# Editing a helical minibinder against a DUF2087 protein

The target was a DUF2087 domain-containing protein from an Anaerolineales bacterium. The site was a largely helical surface, with a hydrophobic center bordered by polar and charged residues.

Target sequence: MEGFQTDALMHFFRAAGQPERLKILGLTANRPYTAVELAQLLDMRETAVTHHLRRLKEAGLITEAIVAGNVQYELRRTYLDDLNAVVVDGQEIEDFETRTLHKYLKEDQHGKRLKRIPMDHEERGVILRWLADDFEAGKQYSEAAVNMMITRRFHKQETLRRYLLDAHLLKRTGGIYWRPLPEEGGQDATGTI

Starting minibinder, 63 residues: MEDEDEEEEDLREVRRFYRLIRRFIREYKGNPDAQNFFRTFYNIVERFIRYLDEKRDRRRDDQ

Predicted structure:
Amino acid sequence: MEGFQTDALMHFFRAAGQPERLKILGLTANRPYTAVELAQLLDMRETAVTHHLRRLKEAGLITEAIVAGNVQYELRRTYLDDLNAVVVDGQEIEDFETRTLHKYLKEDQHGKRLKRIPMDHEERGVILRWLADDFEAGKQYSEAAVNMMITRRFHKQETLRRYLLDAHLLKRTGGIYWRPLPEEGGQDATGTI
Amino acid sequence: MEDEDEEEEDLREVRRFYRLIRRFIREYKGNPDAQNFFRTFYNIVERFIRYLDEKRDRRRDDQ
Repeated sequence: MEGFQTDALMHFFRAAGQPERLKILGLTANRPYTAVELAQLLDMRETAVTHHLRRLKEAGLITEAIVAGNVQYELRRTYLDDLNAVVVDGQEIEDFETRTLHKYLKEDQHGKRLKRIPMDHEERGVILRWLADDFEAGKQYSEAAVNMMITRRFHKQETLRRYLLDAHLLKRTGGIYWRPLPEEGGQDATGTI
Repeated sequence: MEDEDEEEEDLREVRRFYRLIRRFIREYKGNPDAQNFFRTFYNIVERFIRYLDEKRDRRRDDQ
């Protein structure tokens, strides 16, 4: 859920980042209003207000309710709660992998380099996956080529090569190394967007 | 799209929102309901801008 709150904040800012929509949000945050009331308060045509209300509703920022037989619009309170949670905590937006990469990598004129091998097993897994990304999936490498590629990132190439094998991020047969292809049967509905 | 480009676009959008909020706090000085909303979001947006700036600075400092 942590990275989810950053997306919610940016979704809100993009949807509300127009003067008319922000004014509508400001009014509907305190109580519900009809489109006619909003048009009068904002000195806008009702059709223009209705257009902005539709866009805000499509973005999930306001809801419709029937109050005394009239359609009224109000701010969806869950977005206020989400915004407060992200601002108050401030640090929940950065996930474990990003924090680990910041902790163990440094950047110089030649790109990112590993500072040291993590002692923690989970942190080391992050670094090993980052290192494995240097290898093209399905391509074959000699041991010397693997060592040379790892040395570009850190000087203990034989140690890291063994870790990559132990983690099954590289495979080896008869002196030939390769990064296994991702599981092809792993397509799912979440990857279509 | 690279991470740096996306982060820059996000910061630009948040800063646009911040400028709108500041303008509306001034423009709606006589409307208590609008003032409550704009001041609440002013505080939230300012903290988020600081967060984004600090996140960008940490990436530079870790180099």

All structures and outcomes here came from computation, and no affinity was measured. Each design was made from the best one so far, the parent, and its edits were carried forward only if it did better.

## 1. E13D + R58Y

E13D + R58Y seemed to leave predicted affinity intact. On helix 1, the shorter aspartate traded glutamate's contacts with target M10 and R14 for a salt bridge to R14. Binder position 58 had no lasting contact either way. The parent stayed.

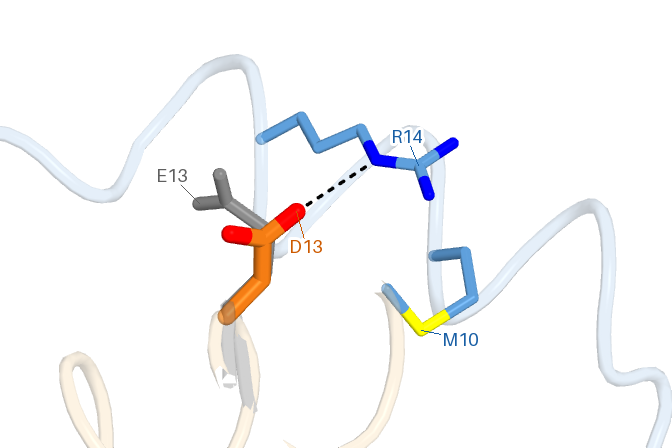
E13D beside target M10 and R14, with the old side chain gray, the new one orange and target residues blue. Dashes in these pictures mark polar contacts in a single prediction; a bond that most other predictions lack is treated as absent in the text.

## 2. I44L

With I44L in place, the target was predicted to be engaged better than by the parent. This helix 2 position moved from target V87 to L83 as the binder shifted, and binder A34 met target G26. Leucine branches farther from the backbone, which may have suited this hydrophobic patch. The edit was kept.

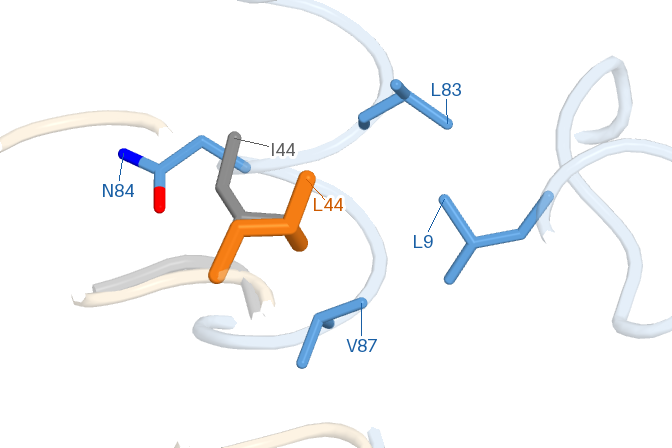
I44L with target L9, L83, N84 and V87.

## 3. F48L

F48L probably impaired binding, according to the prediction. The helix 2 phenylalanine had rested against target T6, L9, M10 and F13, a span perhaps too broad for leucine. The variant could not be placed reliably.

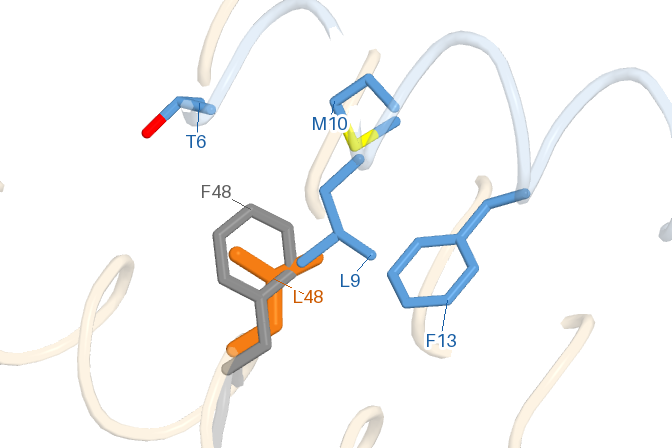
F48L overlaid on the parent's pose, with target T6, L9, M10 and F13.

## 4. R47N

Our model estimated that R47N diminished binding. Arginine on helix 2 had only grazed target N84 and V87, while asparagine met target I93 in a shifted pose. These contacts did not explain the decline.

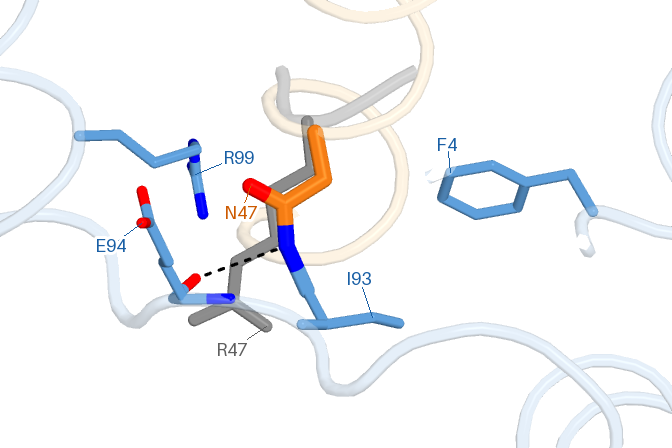
R47N with target F4, I93, E94 and R99.

## 5. E13Q + E27D + D33W + F38M

The binder bearing E13Q + E27D + D33W + F38M fell far below the parent in predicted binding, and its placement was uncertain. Binder E13 had formed a salt bridge with target R14, E27 had brushed target K23, D33 had met target N30, and F38 had covered target L22 and G26. Losing the charge pair or the ring could have hurt, but no edit was isolated.

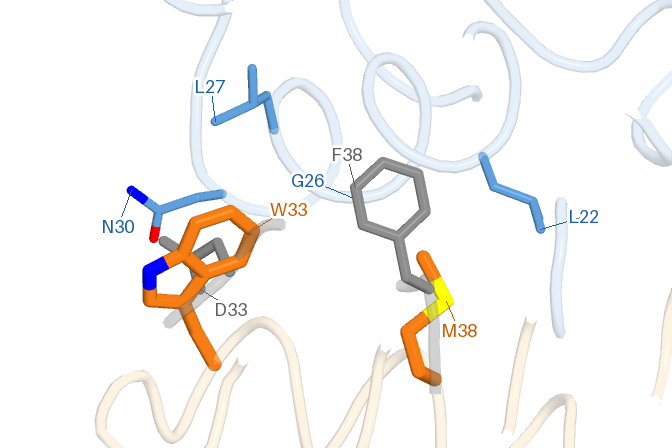
D33W + F38M with target L22, G26, L27 and N30.

## 6. L20G

L20G seemed to diminish predicted affinity and left no dependable pose. Leucine on helix 1 had touched target Q18, P19 and L22. Glycine offers no side chain and tends to destabilize helices, either of which might have mattered.

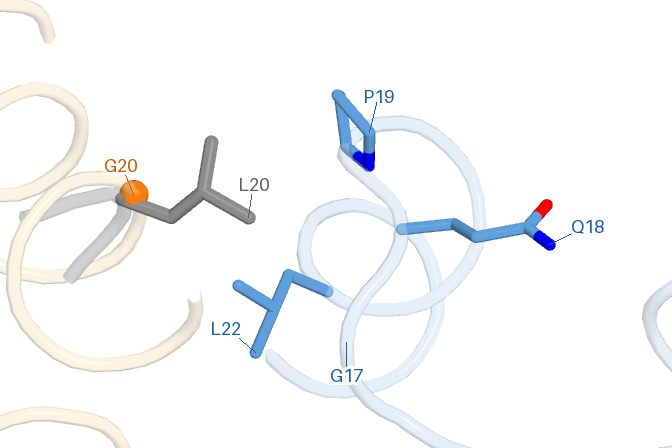
L20G overlaid on the parent's pose, with target G17, Q18, P19 and L22.

## 7. F17L + D61R

With F17L + D61R in place, modelled engagement was far better than the parent's. On helix 1, leucine retained target F13 and G17 but released A16 and L22. Elsewhere, binder Y28, F37 and L44 gained target G26, L61 and F13, respectively. The smaller side chain may have let its neighbors settle, although D61R, without a lasting contact, could also have contributed. Both edits were kept.

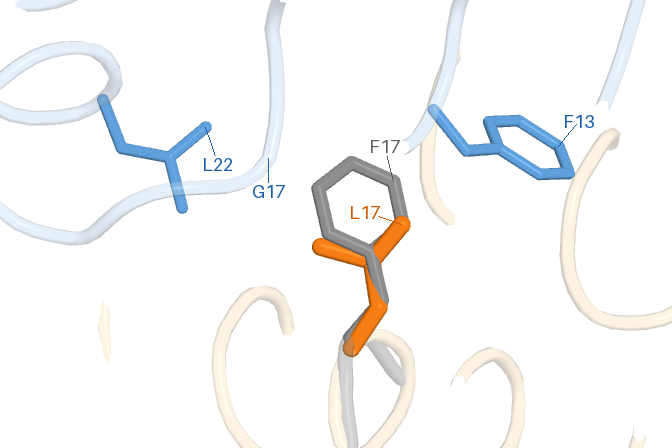
F17L with target F13, G17 and L22.

## 8. V14M + R39D + L44Y + E54M

V14M + R39D + L44Y + E54M probably impaired binding in the model. Tyrosine at 44 kept target L83 and reached L80 but lost F13 and I93, suggesting a poorer fit for the bulky ring. Binder M14 retained valine's partners, while D39 and M54 had no stable ones. Blame could not be assigned to one edit.

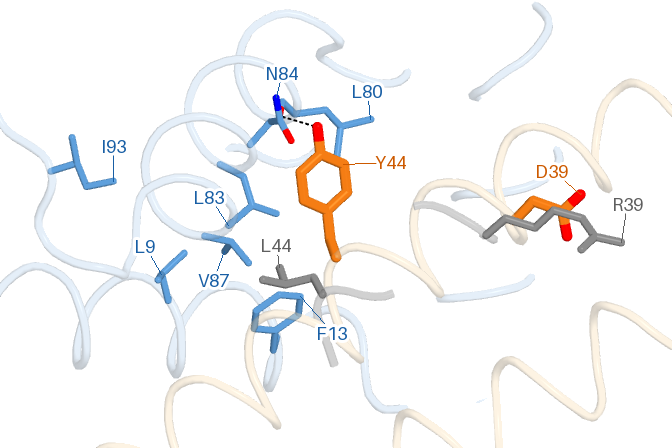
L44Y + R39D with target residues including F13, L80, L83 and I93.

## 9. F37R + E54A

Our model estimated that F37R + E54A sharply diminished binding. On helix 2, F37 had nestled among target L25, L61, L75 and Y79, whereas arginine merely skimmed that area. Putting a charge there was the likelier cause, since binder E54 had only brushed target M1.

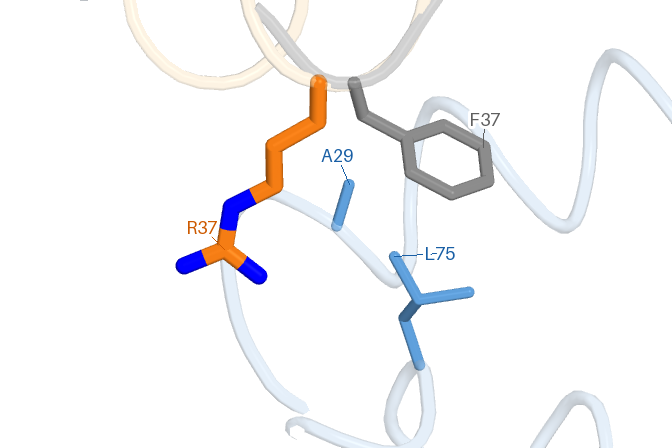
F37R with target A29 and L75.

## 10. Y28H + F38L + R39M + E54Q

The binder bearing Y28H + F38L + R39M + E54Q was predicted to underperform the parent by a wide margin. Position 28 lost target G26, and position 38 lost target L22 and G26, perhaps because both side chains shrank. Binder M39 and Q54 made no persistent contact.

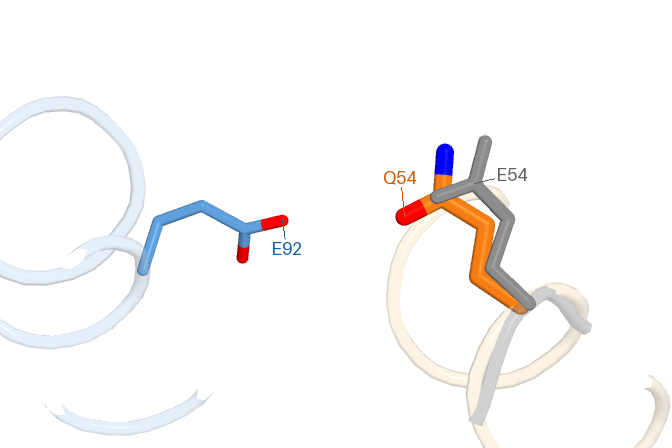
E54Q with target E92.

## 11. N31S + T40S

N31S + T40S seemed to lower computed affinity. In the binder's loop, S31 sat against target N30. On helix 2, S40 kept only L80 of threonine's faint contacts with target Y79, L80 and I93. Binder F37 also lost target L61 as the pose moved, which may have contributed.

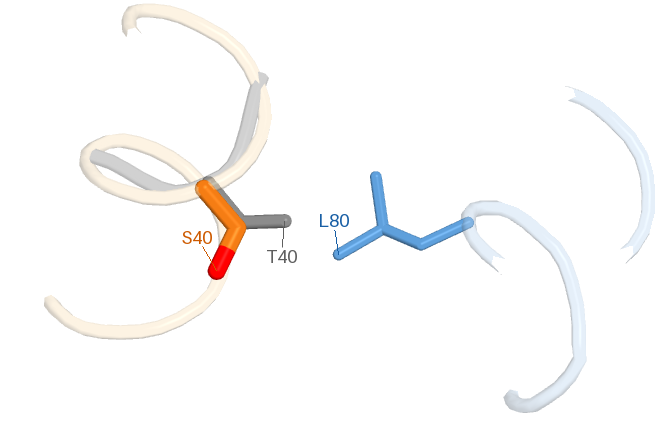
T40S with target L80.

## 12. D10Y

With D10Y in place, predicted engagement was better than the parent's. This helix 1 position gave up a salt bridge to target R14, kept M10, and gained contact with T6 and a hydrogen bond to D7. The ring and its hydroxyl apparently outweighed the lost charge pair, though the pose also shifted. The edit was kept.

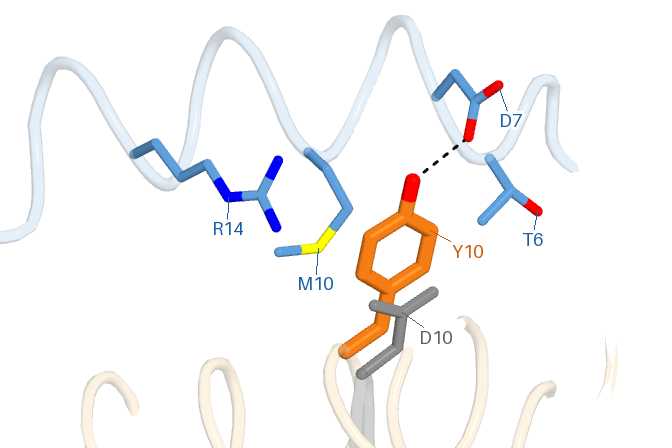
D10Y with target T6, D7, M10 and R14.

## 13. L20M + Y28F + N31S + D33R

L20M + Y28F + N31S + D33R probably improved binding, as modelled. Flexible methionine added target G17 and Q18 to P19 and L22, while binder F28 lay along target K23, G26 and L27. Binder S31 hydrogen-bonded to target N30, and binder E27 gained a salt bridge to target K23. Together these gains may have offset placing binder R33 near the similarly charged target R77. All four edits were kept.

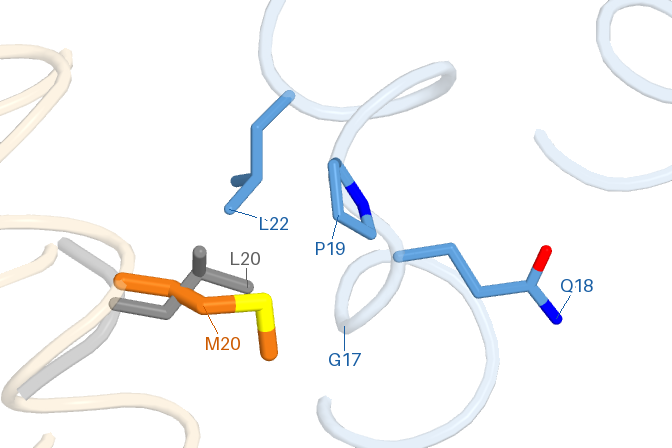
L20M with target G17, Q18, P19 and L22.

## 14. F37A

Our model estimated that F37A greatly diminished binding. The ring had pressed against target L25, L75 and Y79. Alanine made only glancing contacts, presumably leaving that hydrophobic pocket underfilled.

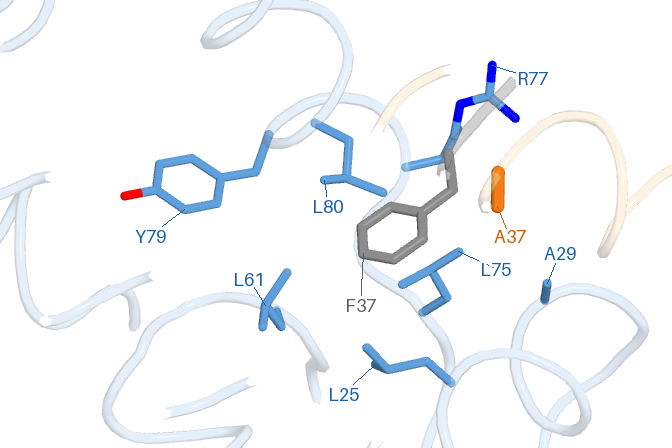
F37A with target residues including L25, L75 and Y79.

## 15. Q35K

The binder bearing Q35K did far worse than the parent in the prediction. Glutamine, early in helix 2, had leaned on target E122. Lysine found no regular partner despite its complementary charge, and the shifted binder lost its E27 salt bridge to target K23. Why it moved was unclear.

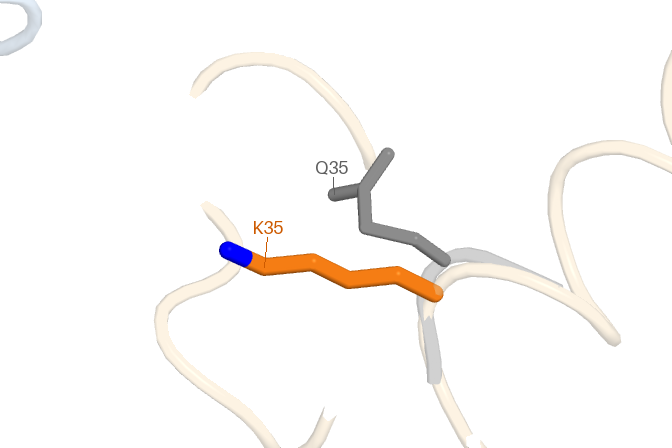
Q35K, with no target residue close enough to draw.

## 16. F37Y

F37Y seemed to cut predicted affinity severely. Tyrosine kept target L25 and L75 but exchanged Y79 for R77 and L80, while binder F24 lost target P19. The added hydroxyl may have been hard to accommodate in this hydrophobic pocket.

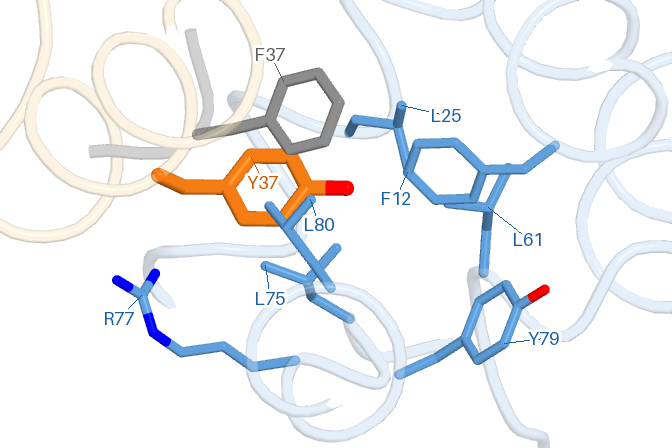
F37Y with target residues including L25, L75, R77, Y79 and L80.

## 17. F41H

With F41H in place, computed engagement was far worse than the parent's. On helix 2, phenylalanine had contacted target F12, F13, A16 and L22. Histidine kept only F12 of these, adding target L83 and a hydrogen bond to Y79. That apparently could not repay the lost hydrophobic burial.

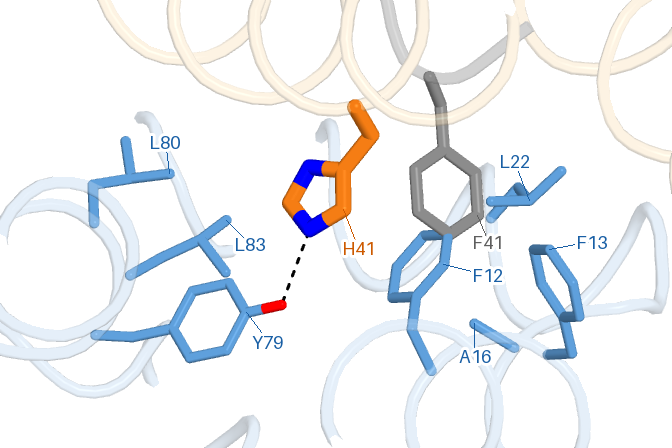
F41H with target F12, F13, A16, L22, Y79, L80 and L83.

## 18. L17Y + F28E

L17Y + F28E probably impaired binding, judging by the prediction. Tyrosine reached beyond target F13 to R14 and G17, but glutamate lost target G26 and L27 and scarcely reached K23. Either added bulk at 17 or the missing ring at 28 could have been responsible.

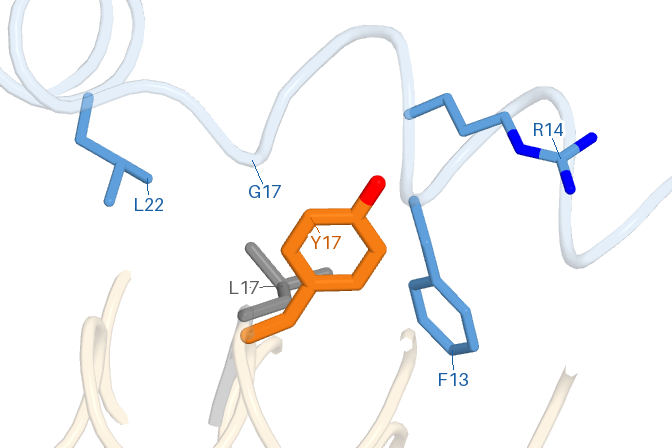
L17Y with target F13, R14, G17 and L22.

## What the target wanted

Design 13 was the best overall, carrying D10Y + F17L + L20M + Y28F + N31S + D33R + I44L + D61R. Its interface was modelled with confidence, and it was predicted to bind far better than the start.

Final sequence: MEDEDEEEEYLREVRRLYRMIRRFIREFKGSPRAQNFFRTFYNLVERFIRYLDEKRDRRRRDQ

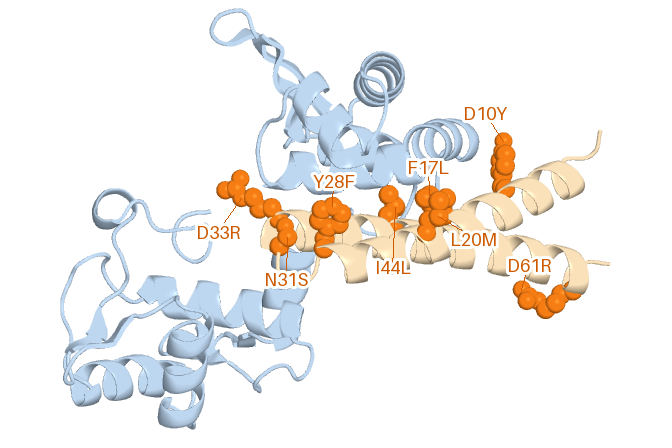
The final complex, with the target pale blue, the binder pale orange and side chains changed from the start as orange spheres.

The predictions favored a hydrophobic face on binder helix 2: F37 against target L25, L75 and Y79, F41 against target F12 and F13, and F48 against target L9, M10 and F13. Leucine was preferred to isoleucine at 44.

On helix 1, they favored tyrosine at 10 and a substantial hydrophobic side chain at 20. Leucine at 17 and phenylalanine at 28 and 38 were also supported, though only by combined edits.

At the interface edge, they favored keeping binder Q35 and R47. The changes to avoid were glycine at 20, leucine at 48, histidine at 41, and a small, charged or hydroxyl-bearing side chain at 37.